Refining a minibinder against a Methylobacillus phosphatase-like protein

The target is a beta-lactamase hydrolase-like protein phosphatase-like domain-containing protein from Methylobacillus.

Target sequence: MTLTTNTFSDKFSSCPQLTVEQVADAAAAGFKTIINNRPDGEGGAEQPRSEDIRQAAEAHGLRYVHIPVVPGQMTPAQVEELAALLPSLPTPILGFCKLGTRAVNIYQQALARSPQS

Starting binder: HFKPDKEFWDKMEEAIAKFLQKGGSNKEFRKMLEKEFLKIFKKMGGSDKKDFKKNFKKVLKIYYHPQ

All structures and binding effects here come from computation, not measurement.

The first candidate carries L20H in the binder's first helix, where leucine only grazes target V104. It is predicted to bind better and becomes the incumbent. H20 packs against target F8 and V104, although binder I62 loses contact with target G72. The flat histidine ring probably suits the aromatic F8 and helps bridge the two side chains.

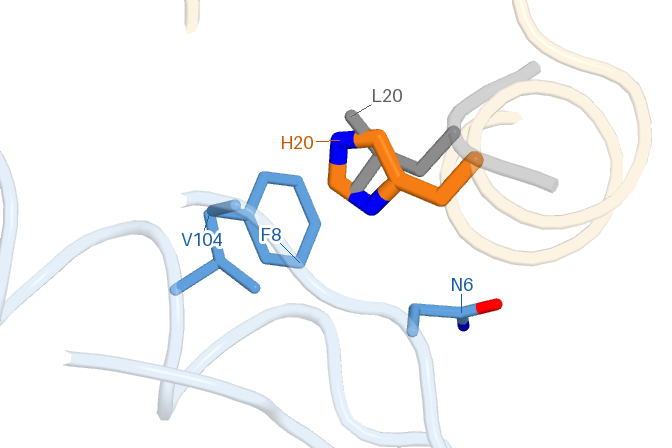
L20H beside target N6, F8 and V104, with the old side chain gray, the new one orange and target residues blue. Here and below, any dashes link polar atoms that lie close in one sampled model; a bond that most other predictions lack is treated as absent in the text.

Next comes E13D, in the same helix. The glutamate packs on target P71, T101 and R102, makes a backbone hydrogen bond with T101 and forms a salt bridge with R102. By the model, this candidate is less likely to bind. D13 keeps only the T101 contacts. Aspartate has the same charge but is one carbon shorter, apparently too short to reach the arginine.

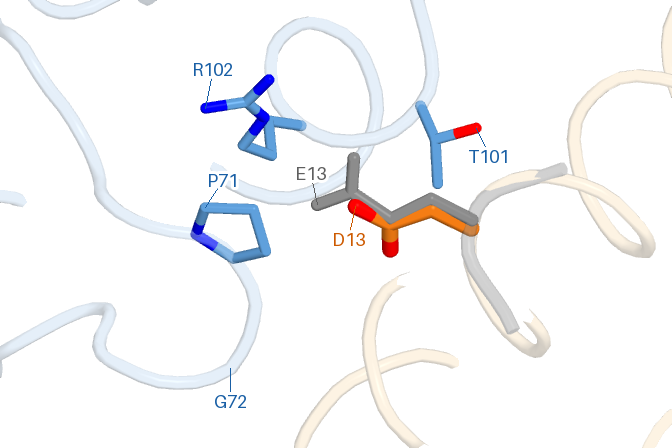
E13D with target P71, G72, T101 and R102.

W9Y+I16V alters two first-helix residues: W9 lies on target P71 and G72, and I16 on target T101. Predicted binding is about the same, so the incumbent stays. Both smaller side chains keep their partners, while binder I62 loses a backbone hydrogen bond with target Q109. Either both swaps are tolerated or their effects cancel.

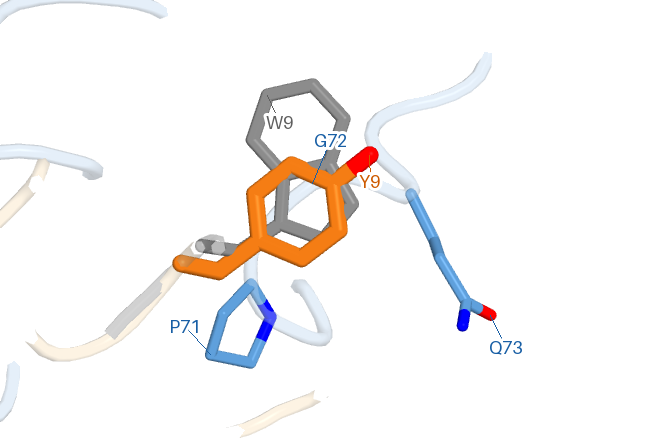
W9Y with target P71, G72 and Q73.

W9Y+F56L pairs that same swap over target P71 and G72 with one in the third helix, where F56 has no steady target contact. The model rates this candidate more likely to bind, and both swaps are carried forward. Y9 packs where tryptophan did, and L56 stays off the target, so the contacts do not explain the gain. F56L might adjust the binder's own packing, but neither swap is tested alone.

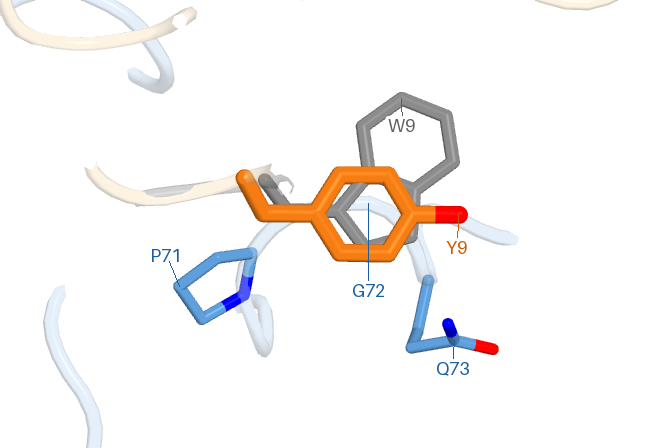
W9Y against target P71, G72 and Q73.

In Q21E+Y63W, first-helix Q21 brushes target N6, while third-helix Y63 lightly touches target G72 and N105. The pair is predicted to bind worse. E21 still only brushes N6, W63 packs on N105, and binder E13 loses its contact with target P71. The larger ring may nudge the binder out of position.

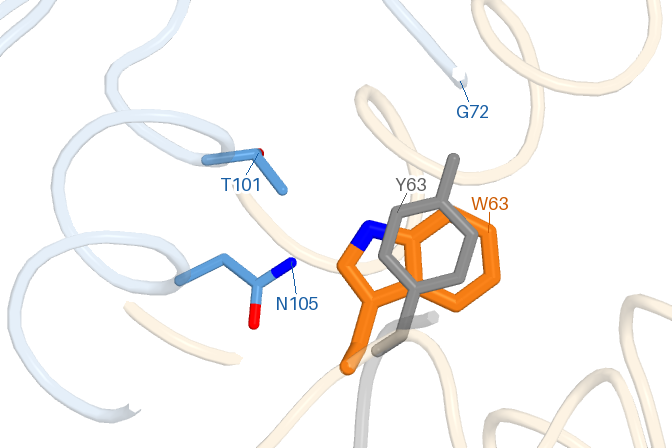
Y63W with target G72, T101 and N105.

Q21E is then tried alone, again changing the residue that skims target N6. Predicted binding is essentially unchanged, and the swap is not kept. The glutamate touches N6 just as lightly, so this peripheral position seems to tolerate a negative charge. That points to Y63W as the likelier cause of the previous loss.

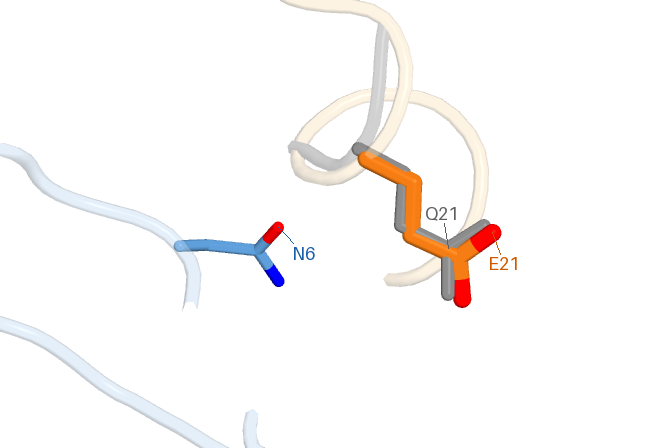
Q21E beside target N6.

Y9E+E13L replaces the binder ring on target P71 and G72 along with the glutamate that contacts target P71, T101 and R102. This candidate is far less likely to bind, by the model, which cannot place it with confidence. Leucine cannot form a salt bridge, and glutamate is a poor substitute for a ring against proline. Either could account for the loss.

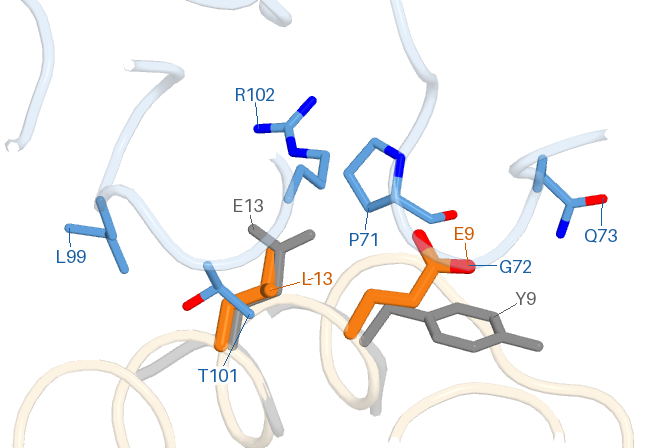
E13L and Y9E laid onto the earlier design's pose, with target P71, G72, Q73, L99, T101 and R102.

With Y9G+E14L, the swaps fall on the tyrosine over target P71 and G72 and on first-helix E14, which packs on target L99. The prediction is for much worse binding. Both new residues make only faint contact, and the binder shifts. Its K6 meets target V70 and P71, and its D10 meets P71. Meanwhile binder E13 loses P71 and its hydrogen bond with target T101, and binder I16 comes off T101. Glycine removes the ring and tends to loosen helices, a plausible cause, though E14L may contribute.

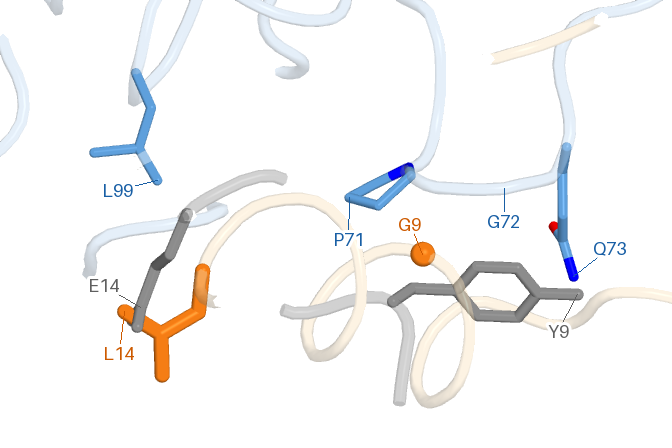
Y9G and E14L with target P71, G72, Q73 and L99.

Y9W+H20L restores two starting residues, replacing the tyrosine on target P71 and G72 and the histidine on target F8 and V104. The candidate is predicted to bind far worse. W9 keeps both partners and binder I62 regains G72, but L20 packs only on V104. Losing F8 fits the earlier gain from histidine, although the swap at position 9 may share the cost.

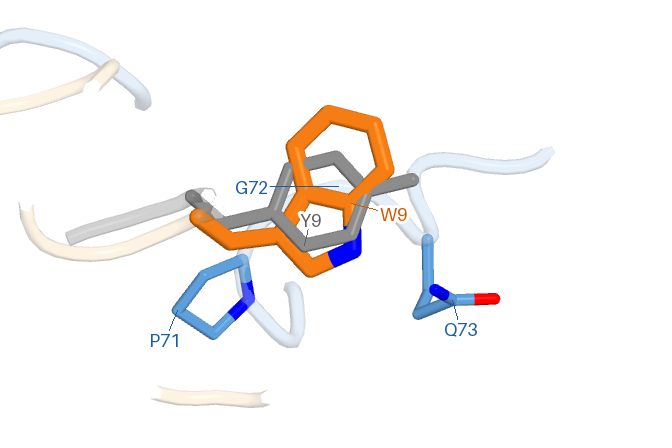
Y9W with target P71, G72 and Q73.

Now Y63W is tested by itself, replacing the tyrosine that grazes target G72 and N105. By the model, binding becomes much less likely. W63 packs on N105, and the binder's tail rearranges: Y64 meets target Q109 and P66 meets target F8, while H65 loses both its hydrogen bond and its packing with Q109. The new contacts apparently do not make up for what H65 provided.

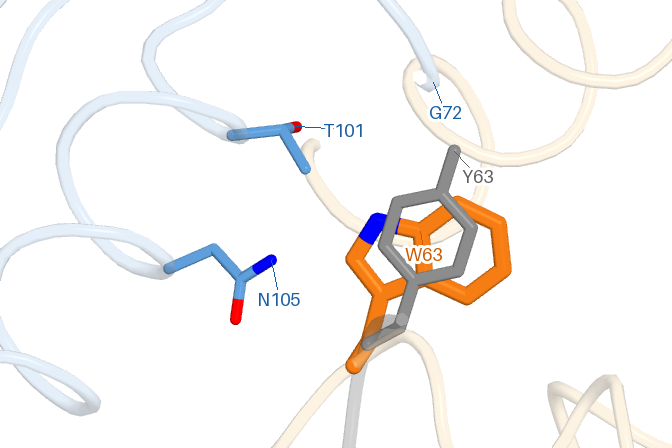
Y63W alone, with target G72, T101 and N105.

P4M+Y63W combines that swap near target G72 and N105 with one in the binder's opening loop, where P4 has no steady target contact. This candidate is predicted to bind better and takes over as the incumbent. W63 now only skims target T101, N105 and Q108, and binder H65 keeps its hold on target Q109. Since Y63W alone does poorly, P4M makes the difference when tryptophan is present. M4 makes no steady target contact either, so the contacts do not show how. Replacing a rigid proline may let the binder settle differently.

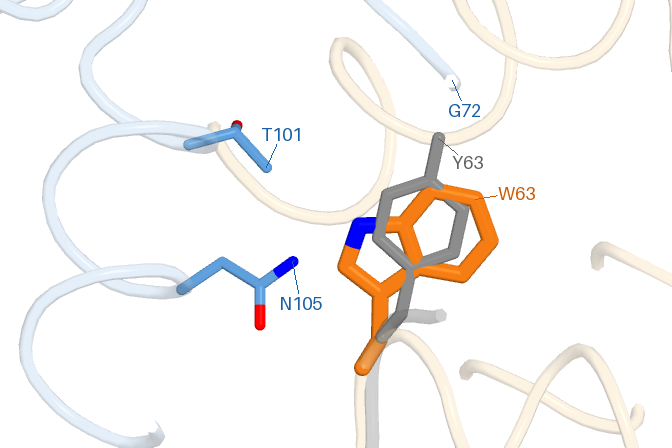
Y63W in the P4M+Y63W candidate, with target G72, T101 and N105.

E14L+A17L puts two leucines in the first helix, where E14 now just brushes target L99 and A17 lightly touches target L99 and T101. The model finds it far less likely to bind. L14 remains a marginal contact and L17 packs on L99, but binder E13 stops packing on target R102 and binder I62 loses its hydrogen bond with target Q109. Extra bulk at position 17 may wedge the surfaces apart, though E14L could also be responsible.

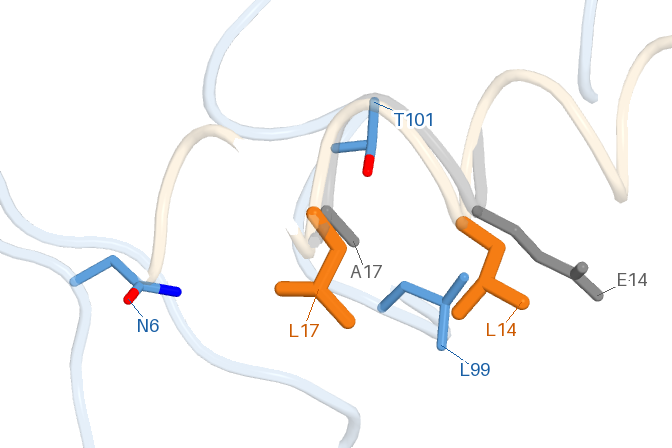
A17L and E14L with target N6, L99 and T101.

E13F+Q21H changes the glutamate that holds target T101 and R102 and the glutamine at the edge of target N6. Predicted binding is far worse, and no reliable pose emerges. Phenylalanine is bulky and cannot form the salt bridge, which makes it the likelier culprit, but histidine at position 21 is not tested separately.

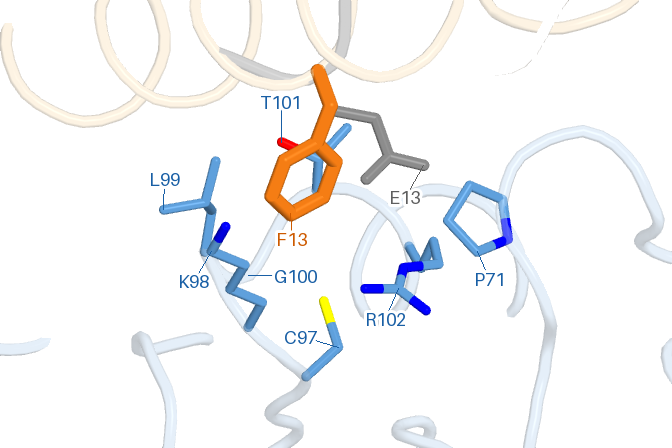
E13F laid onto the earlier design's pose, with target P71, C97, K98, L99, G100, T101 and R102.

In E13R+E14D, the swaps replace the binder's partner for target T101 and R102 and its neighbor, which grazes target L99. Binding is much less likely, by the model, and the binder's placement is uncertain. Arginine at position 13 would face the like charge of R102. Aspartate, less suited to helices than glutamate, may add to the cost.

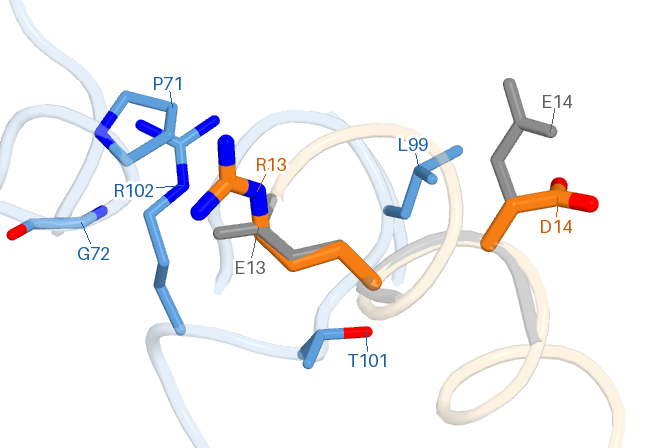
E13R and E14D laid onto the earlier design's pose, with target P71, G72, L99, T101 and R102.

Y9N+I62V alters the ring on target P71 and G72 and the third-helix residue that makes backbone hydrogen bonds with target N105 and Q109. It is predicted to bind far worse, with no dependable structure for the complex. Asparagine offers little surface to lay against proline. Valine could in principle keep backbone bonds, but might alter the packing that positions them.

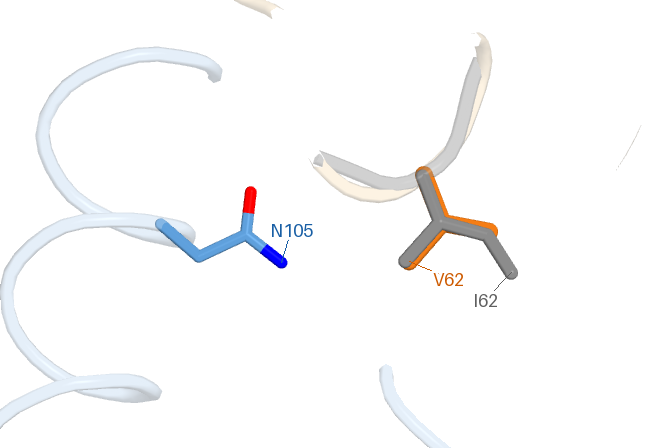
I62V laid onto the earlier design's pose, beside target N105.

E13L+Q21L places leucines where the binder's glutamate engages target T101 and R102 and its glutamine skims target N6. The model makes this candidate far less likely to bind and gives it no convincing position. Again the salt bridge cannot form, a likely reason, although Q21L may matter too.

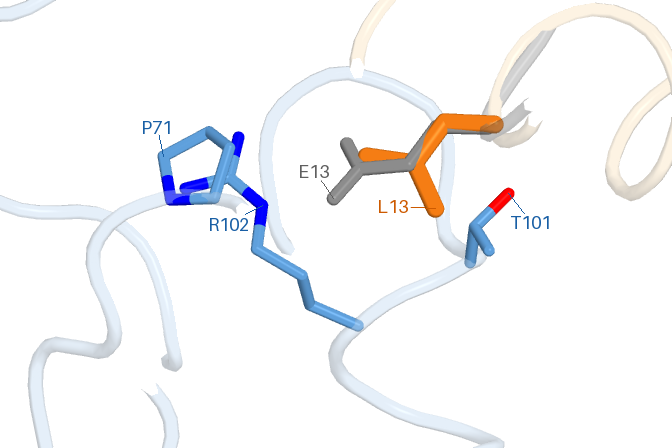
E13L laid onto the earlier design's pose, with target P71, T101 and R102.

A17R+I62V swaps the alanine close to target L99 and T101 and the isoleucine hydrogen-bonded to target N105 and Q109. Much worse binding is predicted, and the pose is unresolved. A long, charged arginine may not fit where alanine sits. However, both candidates containing I62V fare badly, so the cause cannot be assigned to one swap.

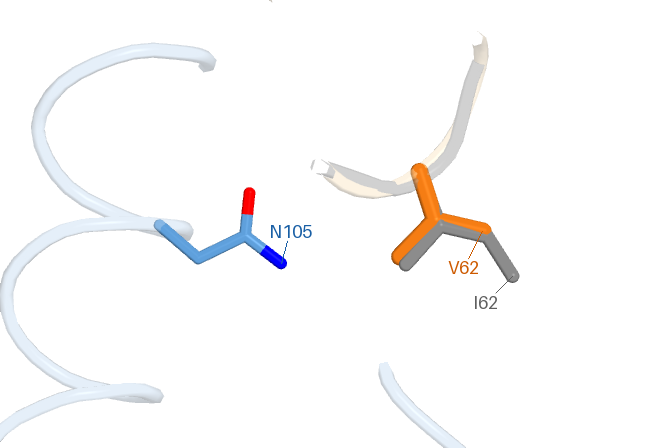
I62V from A17R+I62V laid onto the earlier design's pose, beside target N105.

The best design overall is the incumbent established by P4M+Y63W. It differs from the start by P4M+W9Y+L20H+F56L+Y63W and is predicted to bind far better, with a confidently modelled interface.

Final binder: HFKMDKEFYDKMEEAIAKFHQKGGSNKEFRKMLEKEFLKIFKKMGGSDKKDFKKNLKKVLKIWYHPQ

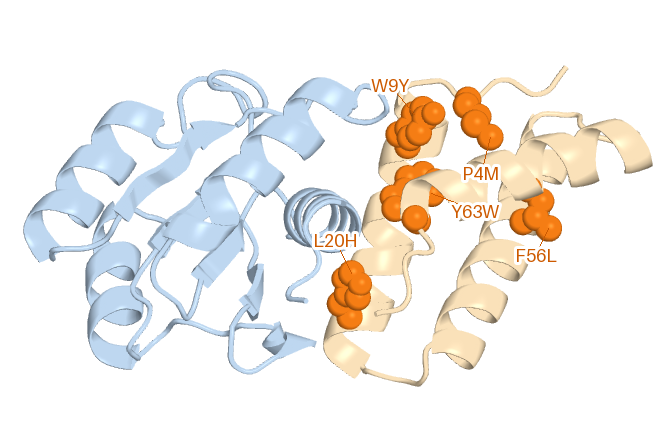
The final complex, with the target pale blue, the binder pale orange and the side chains that differ from the start as orange spheres.

Against this target, the predictions favor a first helix with four well-matched side chains. Binder position 9 suits an aromatic ring, here tyrosine, over target P71 and G72. Position 13 needs glutamate's length and charge to reach target R102 while contacting T101. Position 16 supplies a branched nonpolar side chain against T101, and histidine at position 20 spans target F8 and V104. At the other end, the favored design keeps binder I62 making backbone hydrogen bonds with target N105 and Q109, and binder H65 bonded to Q109.

The predictions argue against replacing binder E13 and against adding W63 without M4. More tentatively, since the evidence comes from paired swaps, they disfavor removing the ring at position 9, enlarging A17, changing E14 or shortening I62. A new contact is expected to help little if it displaces the binder's hold on target T101, R102 or Q109.